Client: The target is a CRISPR-associated protein from Saprospirales, possibly just one domain of it.

Its sequence is: MLLNLTNHPSPRWSDKQLAAANDQFGGVQDLPFPNIPSGATTEEVDALAEEYLQKVTEAAPAAVLLQGEFTFVYALTARLQAQGVAVVVGTSERNVEERDGKKIVQFDFVQFRAYPSTSKQKAST

My starting minibinder, 64 residues long, is: QSYILDLTPGQSDTLLEDYAEHFTPEQLEAIRRARASGGLLPMSEFFPEASDQNVKEFYQVFLQ

The two are predicted to dock like this:
């Protein structure tokens, strides 16, 4: 299953996004994204990433959908990739219709894309 | 330029139920009105001079 570690609970996902999660990962389980205080130190963020690594390990997902505050996402992604756990993000296409001088903006889910890696550490091995 | 974010009912509910604490009472009323009337949320309720970037960031923070 896909572990949804984002601010967007899976019951509110589009049919396309739910279908993609079911087809690729066999289902979805939600884990709410933690609040990262603006005043938190690097050490505090790192400790929180360690805590959430344990939560992810308990859920034993096929992949983690991870989106949110950049420093926490980085710290947790590094840990997950080191354990061979896939980390993905959702991508969306932005559709704009102009009507009466207004831009009506709609976002459509496209795919789950693997979190990019700049390392030859073979997180995928 | 006037921006309107076209929301599904589920997206409107996410804002109202999961993120209510992030909005003023006036902003919450705007979301409720949008939900009741086809999901068209005026972004001016959140950004005095909304931009492509503001709308994208709003979506990424609350709805993606």
């Amino acid at each position: 299953m896909l572990l949804n570690l984002t601010n967007h609970p899976s019951p509110r996902w589009s049919d396309k996004q739910l279908a993609a999660a079911n087809d690729q990962f066999g289902g979805v389980q939600d884990l709410p994204f933690p609040n990262i205080p603006s005043g938190a130190t690097t050490e505090e963020v790192d400790a929180l990433a360690e805590e959430y690594l344990q939560k992810v390990t308990e859920a034993a997902p096929a992949a983690v959908l991870l989106q949110g505050e950049f420093t926490f996402v980085y710290a947790l992604t590094a840990r997950l990739q080191a354990q061979g756990v896939a980390v993905v993000v959702g991508t969306s296409e932005r559709n704009v219709e102009e009507r009466d001088g207004k831009k009506i903006v709609q976002f459509d889910f496209v795919q789950f894309r693997a979190y990019p890696s700049t390392s030859k550490q073979k997180a995928s091995t | 330029q006037s921006y309107i974010l076209d929301l599904t009912p589920g997206q409107s509910d996410t804002l109202l139920e999961d993120y209510a604490e992030h909005f003023t009472p006036e902003q919450l009323e705007a979301i409720r009105r949008a939900r009741a009337s086809g999901g068209l949320l005026p972004m001016s309720e959140f950004f005095p001079e909304a931009s492509d970037q503001n709308v994208k960031e709003f979506y990424q923070v609350f709805l993606q």

Where does it sit?

Consultant: Along the target strand running from K102 to F107, which pairs backbone to backbone with the binder's first strand. Binder helix 1 meets target N7 and R12, while helix 3 lies against target S92, R94, V105 and F107. All the structures and binding effects here come from computation rather than measurement.

Client: Let's compare each round with the best so far, the working design. What is the expected affinity change for Q1M?

Consultant: None to speak of. Glutamine and methionine both rest against target K103 at the binder's N-terminus, so the amide appears dispensable. The starting sequence remains the working design.

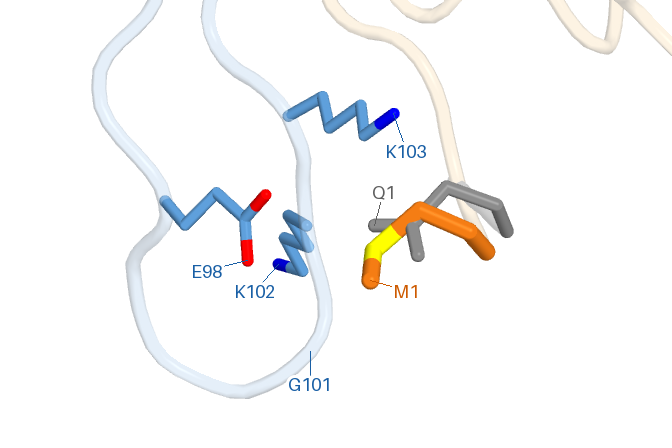
Q1M, with the old side chain in gray, the new one in orange, and target E98, G101, K102 and K103 in blue. Here and below, any dashes link polar atoms that lie close in one sampled model; the text counts only contacts that most of the models share.

Client: How's predicted binding affected by L63I?

Consultant: Negatively. L63, at the end of helix 3, hydrogen-bonds to target H8 through its backbone. Isoleucine branches closer to the backbone and may suit the helix less, but the variant has no reliable modelled placement to check that against. Leucine stays.

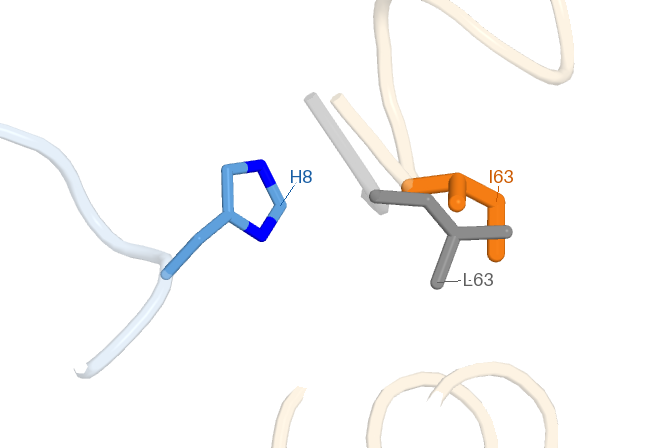
L63I beside target H8.

Client: If you tried L63F, what outcome for binding would you anticipate?

Consultant: Essentially no change. The backbone bond to target H8 survives, so there seems to be room for a ring. Elsewhere, binder D52 gains a salt bridge to target K103, and binder Y59 loses contact with target S92. The change isn't kept.

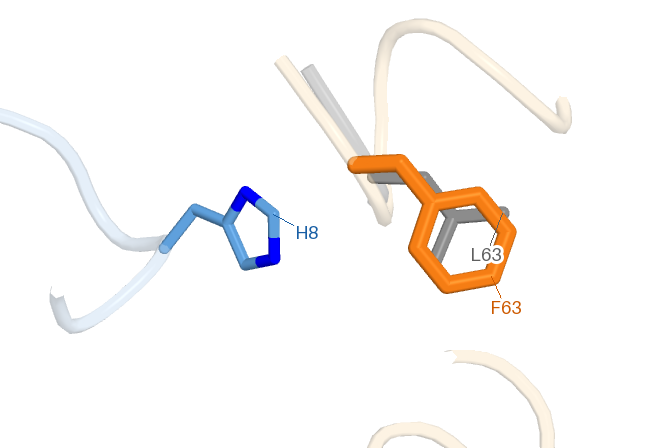
L63F beside target H8.

Client: Is predicted binding lower or higher after D6Q with Q64M?

Consultant: Neither; essentially the same. In the binder strand, Q6 keeps aspartate's backbone bond to target V105 and its contact with Q106. At the C-terminus, M64 trades a hydrogen bond to target G90 for a backbone bond to Q67 and packing against G90 and T91. Neither change carries forward.

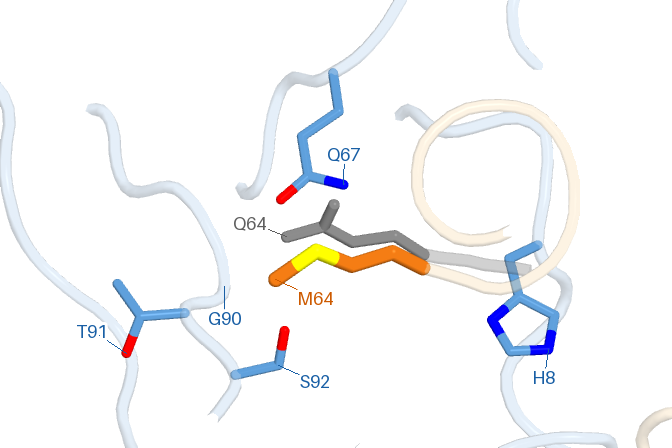
Q64M among target H8, Q67, G90, T91 and S92.

Client: What is the expected affinity change for T14N with E17T?

Consultant: A decrease, so both are dropped. In helix 1, T14 leans on target R12 and E17 forms a salt bridge with it. Removing that negative charge is a plausible cause, but the variant's position on the target is uncertain, and the two changes can't be separated.

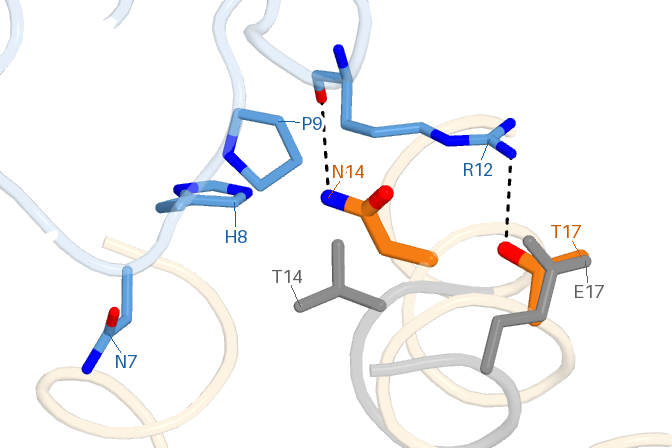
T14N and E17T near target N7, H8, P9 and R12.

Client: How's modelled binding affected by I4V with Y59E?

Consultant: Negatively. I4, in the strand, lies against target K102 and I104. Y59, in helix 3, hydrogen-bonds to target S92 and touches F107. Both replacements offer less nonpolar surface, so either could be responsible, and there is no dependable structure of the variant to consult. Neither is kept.

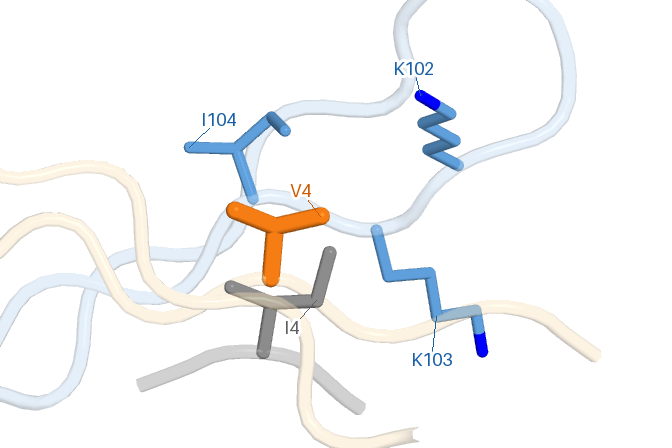
I4V beside target K102, K103 and I104.

Client: If you tried D6R, what would you anticipate for binding?

Consultant: An improvement. Arginine keeps the backbone bond to target V105 and the contact with Q106, then adds packing against I104 and a hydrogen bond to Q106. Its long side chain and hydrogen-bonding tip apparently outweigh the nearby positive charge of target R99. D6R enters the working design.

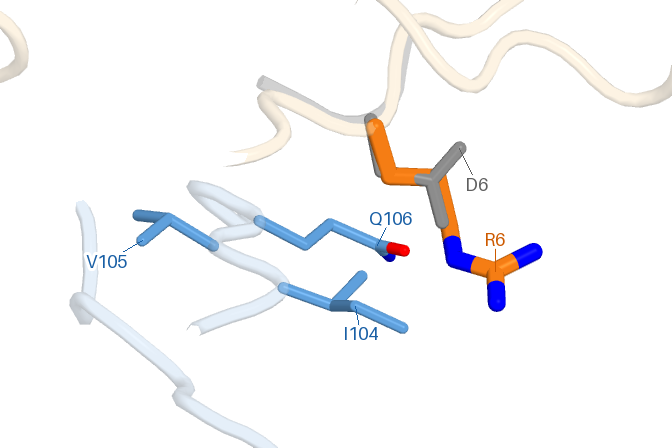
D6R alongside target I104, V105 and Q106.

Client: Is computed binding lower or higher after S2E with K56D?

Consultant: Much higher, and both carry forward. In the strand, E2 retains serine's contact with target K102 and backbone pairing with K103. In helix 3, K56 only grazes target F107, whereas D56 settles against target R94 in a salt bridge. Added negative charge probably suits this basic surface, though neither change can be credited alone.

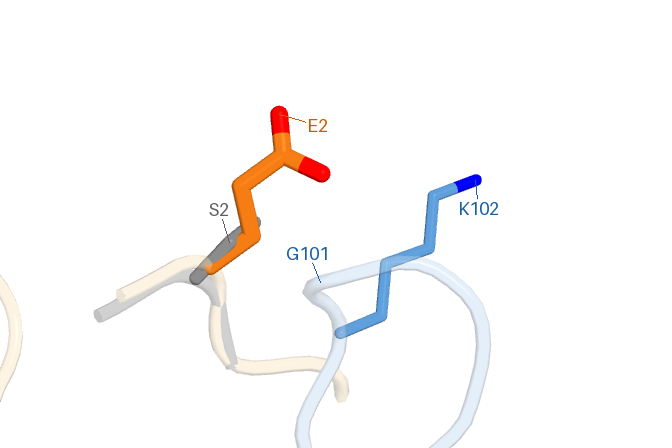
S2E near target G101 and K102.

Client: What affinity change is expected for E17D?

Consultant: A decrease, so glutamate stays. Either acid forms a salt bridge from helix 1 to target R12, and the variant even gains contacts elsewhere, so the contacts don't explain the result. Glutamate's extra reach may allow a more comfortable geometry.

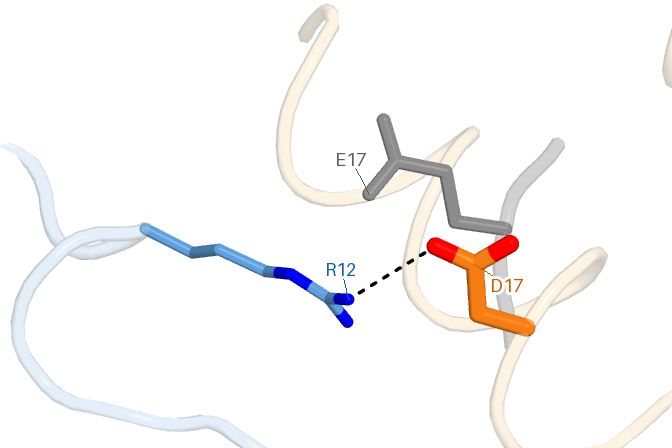
E17D beside target R12.

Client: How's predicted binding affected by Q1M with I4F?

Consultant: It isn't, really. M1 extends the terminal contact from target K103 to E98, G101 and K102. F4, like isoleucine, lies against target K102 and I104 and preserves the strand pairing. A larger hydrophobic residue seems tolerated there, but the working design stands.

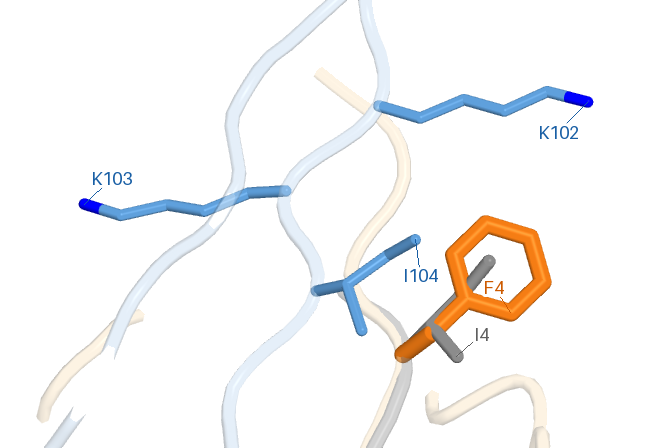
I4F beside target K102, K103 and I104.

Client: If you tried D18E with L63F, what binding outcome would you anticipate?

Consultant: A decline. In helix 1, E18 keeps the salt bridge to target R12 and adds contact with P9, but binder T14 loses a hydrogen bond to that arginine. Position 63 only brushes target H8, before and after. Since L63F alone is neutral in an earlier design, D18E is the likelier cause. Both are set aside.

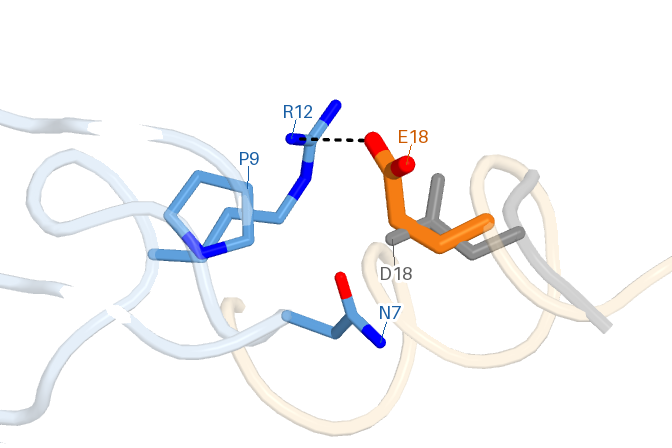
D18E near target N7, P9 and R12.

Client: Is modelled binding lower or higher after D56Y with L63Y?

Consultant: Lower. Both helix 3 tyrosines find partners: Y56 meets target F107, and Y63 meets target G90, where leucine only skims H8. However, position 56 gives up its salt bridge to target R94. The new packing may not repay that loss, though Y63 could also contribute. Neither is kept.

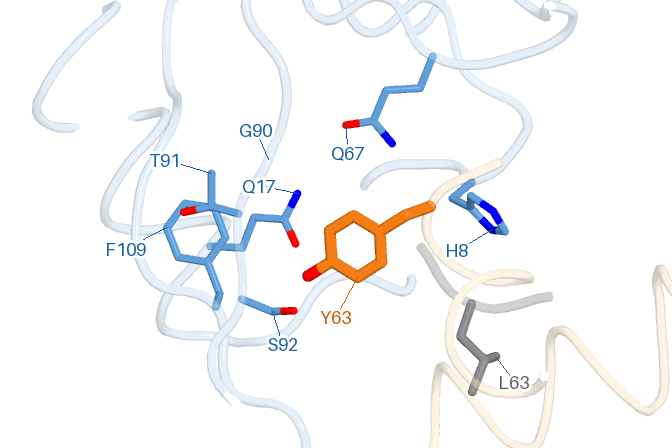
L63Y, with the old binder overlaid on the new pose, among target H8, Q17, Q67, G90, T91, S92 and F109.

Client: What is the expected affinity change for Y19Q with V61R?

Consultant: An increase. In the working design, Y19 of helix 1 hardly reaches target N7, while Q19 sits against it and hydrogen-bonds to its backbone. In helix 3, V61 has no lasting target contact, while R61 makes a backbone hydrogen bond with the same asparagine. Binder T14 also switches its hydrogen bond from target R12 to H8. The pair seems to fit this target loop better, and both join the working design.

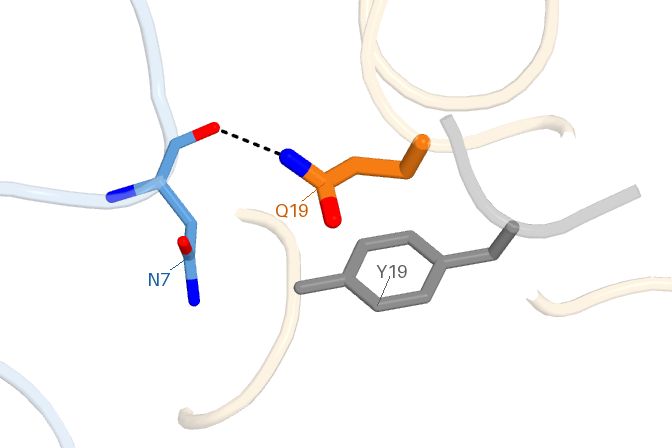
Y19Q beside target N7.

Client: How's computed binding affected by V55Y with Y59L?

Consultant: Negatively. In helix 3, Y55 keeps valine's contact with target V105, reaches F107 and hydrogen-bonds to the K103 backbone. L59 still touches target F107 but lacks tyrosine's hydroxyl and loses S92. Binder Y3, Q19 and D56 also lose packing. Either the added bulk or the missing hydroxyl could be responsible, and both changes are dropped.

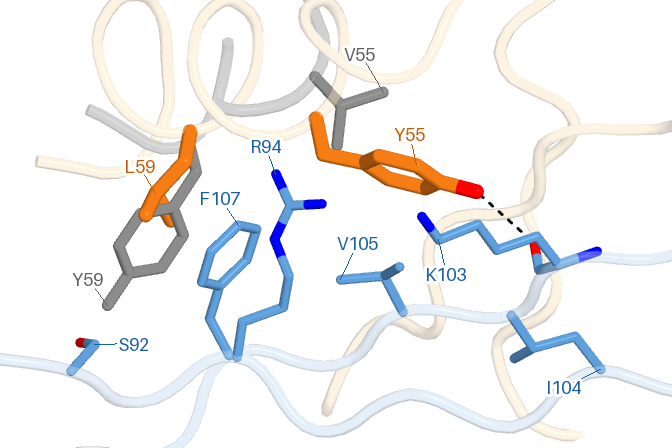
V55Y and Y59L among target S92, R94, K103, I104, V105 and F107.

Client: What would you anticipate for binding with D13E and Q19M?

Consultant: A large decline, so neither is kept. In helix 1, either acid at position 13 rests against target R12. M19 still touches target N7, but its side chain can't donate glutamine's hydrogen bond, and binder T14 loses its bond to target H8. Those polar losses probably matter, although D13E may share the blame.

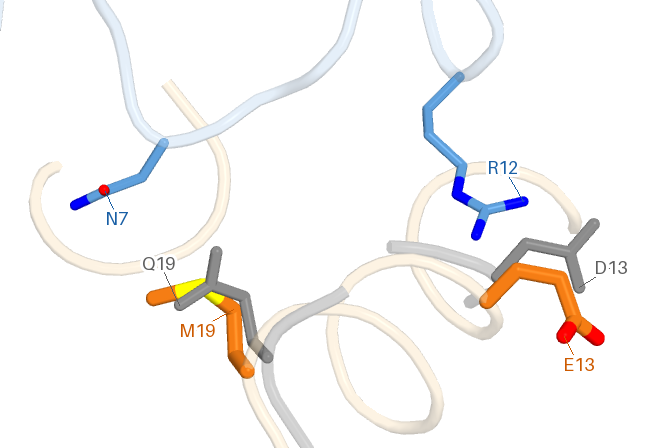
Q19M and D13E near target N7 and R12.

Client: Is predicted binding lower or higher after Q19L with F62Y?

Consultant: Much lower, and the working design stands. L19 keeps contact with target N7 but loses the hydrogen bond. In helix 3, either ring at position 62 scarcely meets target N7 and H8. The parallel with methionine suggests that glutamine's amide matters, though neither round isolates it.

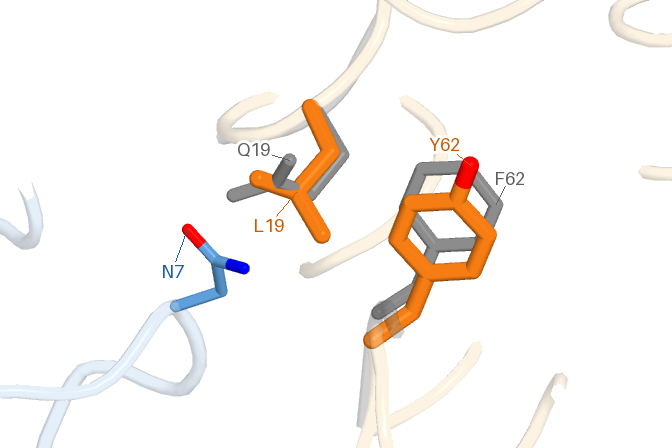
Q19L and F62Y near target N7.

Client: Which design comes out best overall?

Consultant: The one carrying S2E, D6R, Y19Q, K56D and V61R. It is predicted to bind far better than the start, and its interface is modelled with confidence.

Its sequence is: QEYILRLTPGQSDTLLEDQAEHFTPEQLEAIRRARASGGLLPMSEFFPEASDQNVDEFYQRFLQ

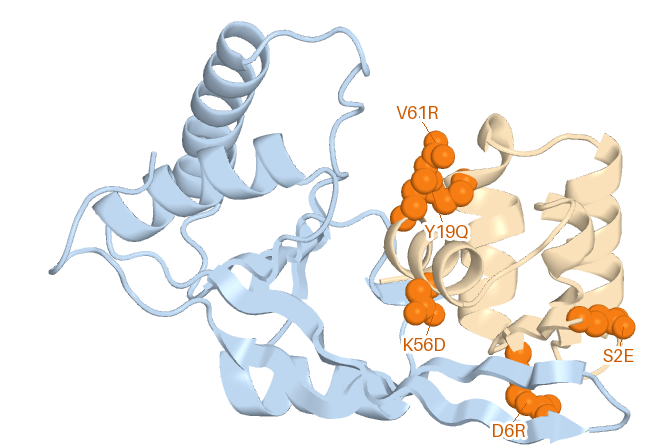
The whole complex, with the target in pale blue, the binder in pale orange, and side chains that differ from the start as orange spheres.

Client: So what does this target want from a binder?

Consultant: The predictions favor a binder strand paired with target K103 and V105, with a hydrophobic residue such as isoleucine at position 4 and arginine at 6 reaching target E97, I104 and Q106. They favor acids facing the basic patches: binder E17 and D18 at target R12, binder D52 and D56 at target R94, and perhaps binder E2 beside target K102. In helix 3, they prefer compact V55 against target V105, together with Y59 spanning target S92 and F107. At target N7, they favor binder Q19 alongside R61.

They argue against nonpolar replacements for binder Q19, isoleucine at 63, and removing or resizing the salt-bridging acids, though much of that evidence comes from paired changes. Binder positions 1 and 64 look tolerant, and extra packing alone is no assurance of better predicted binding.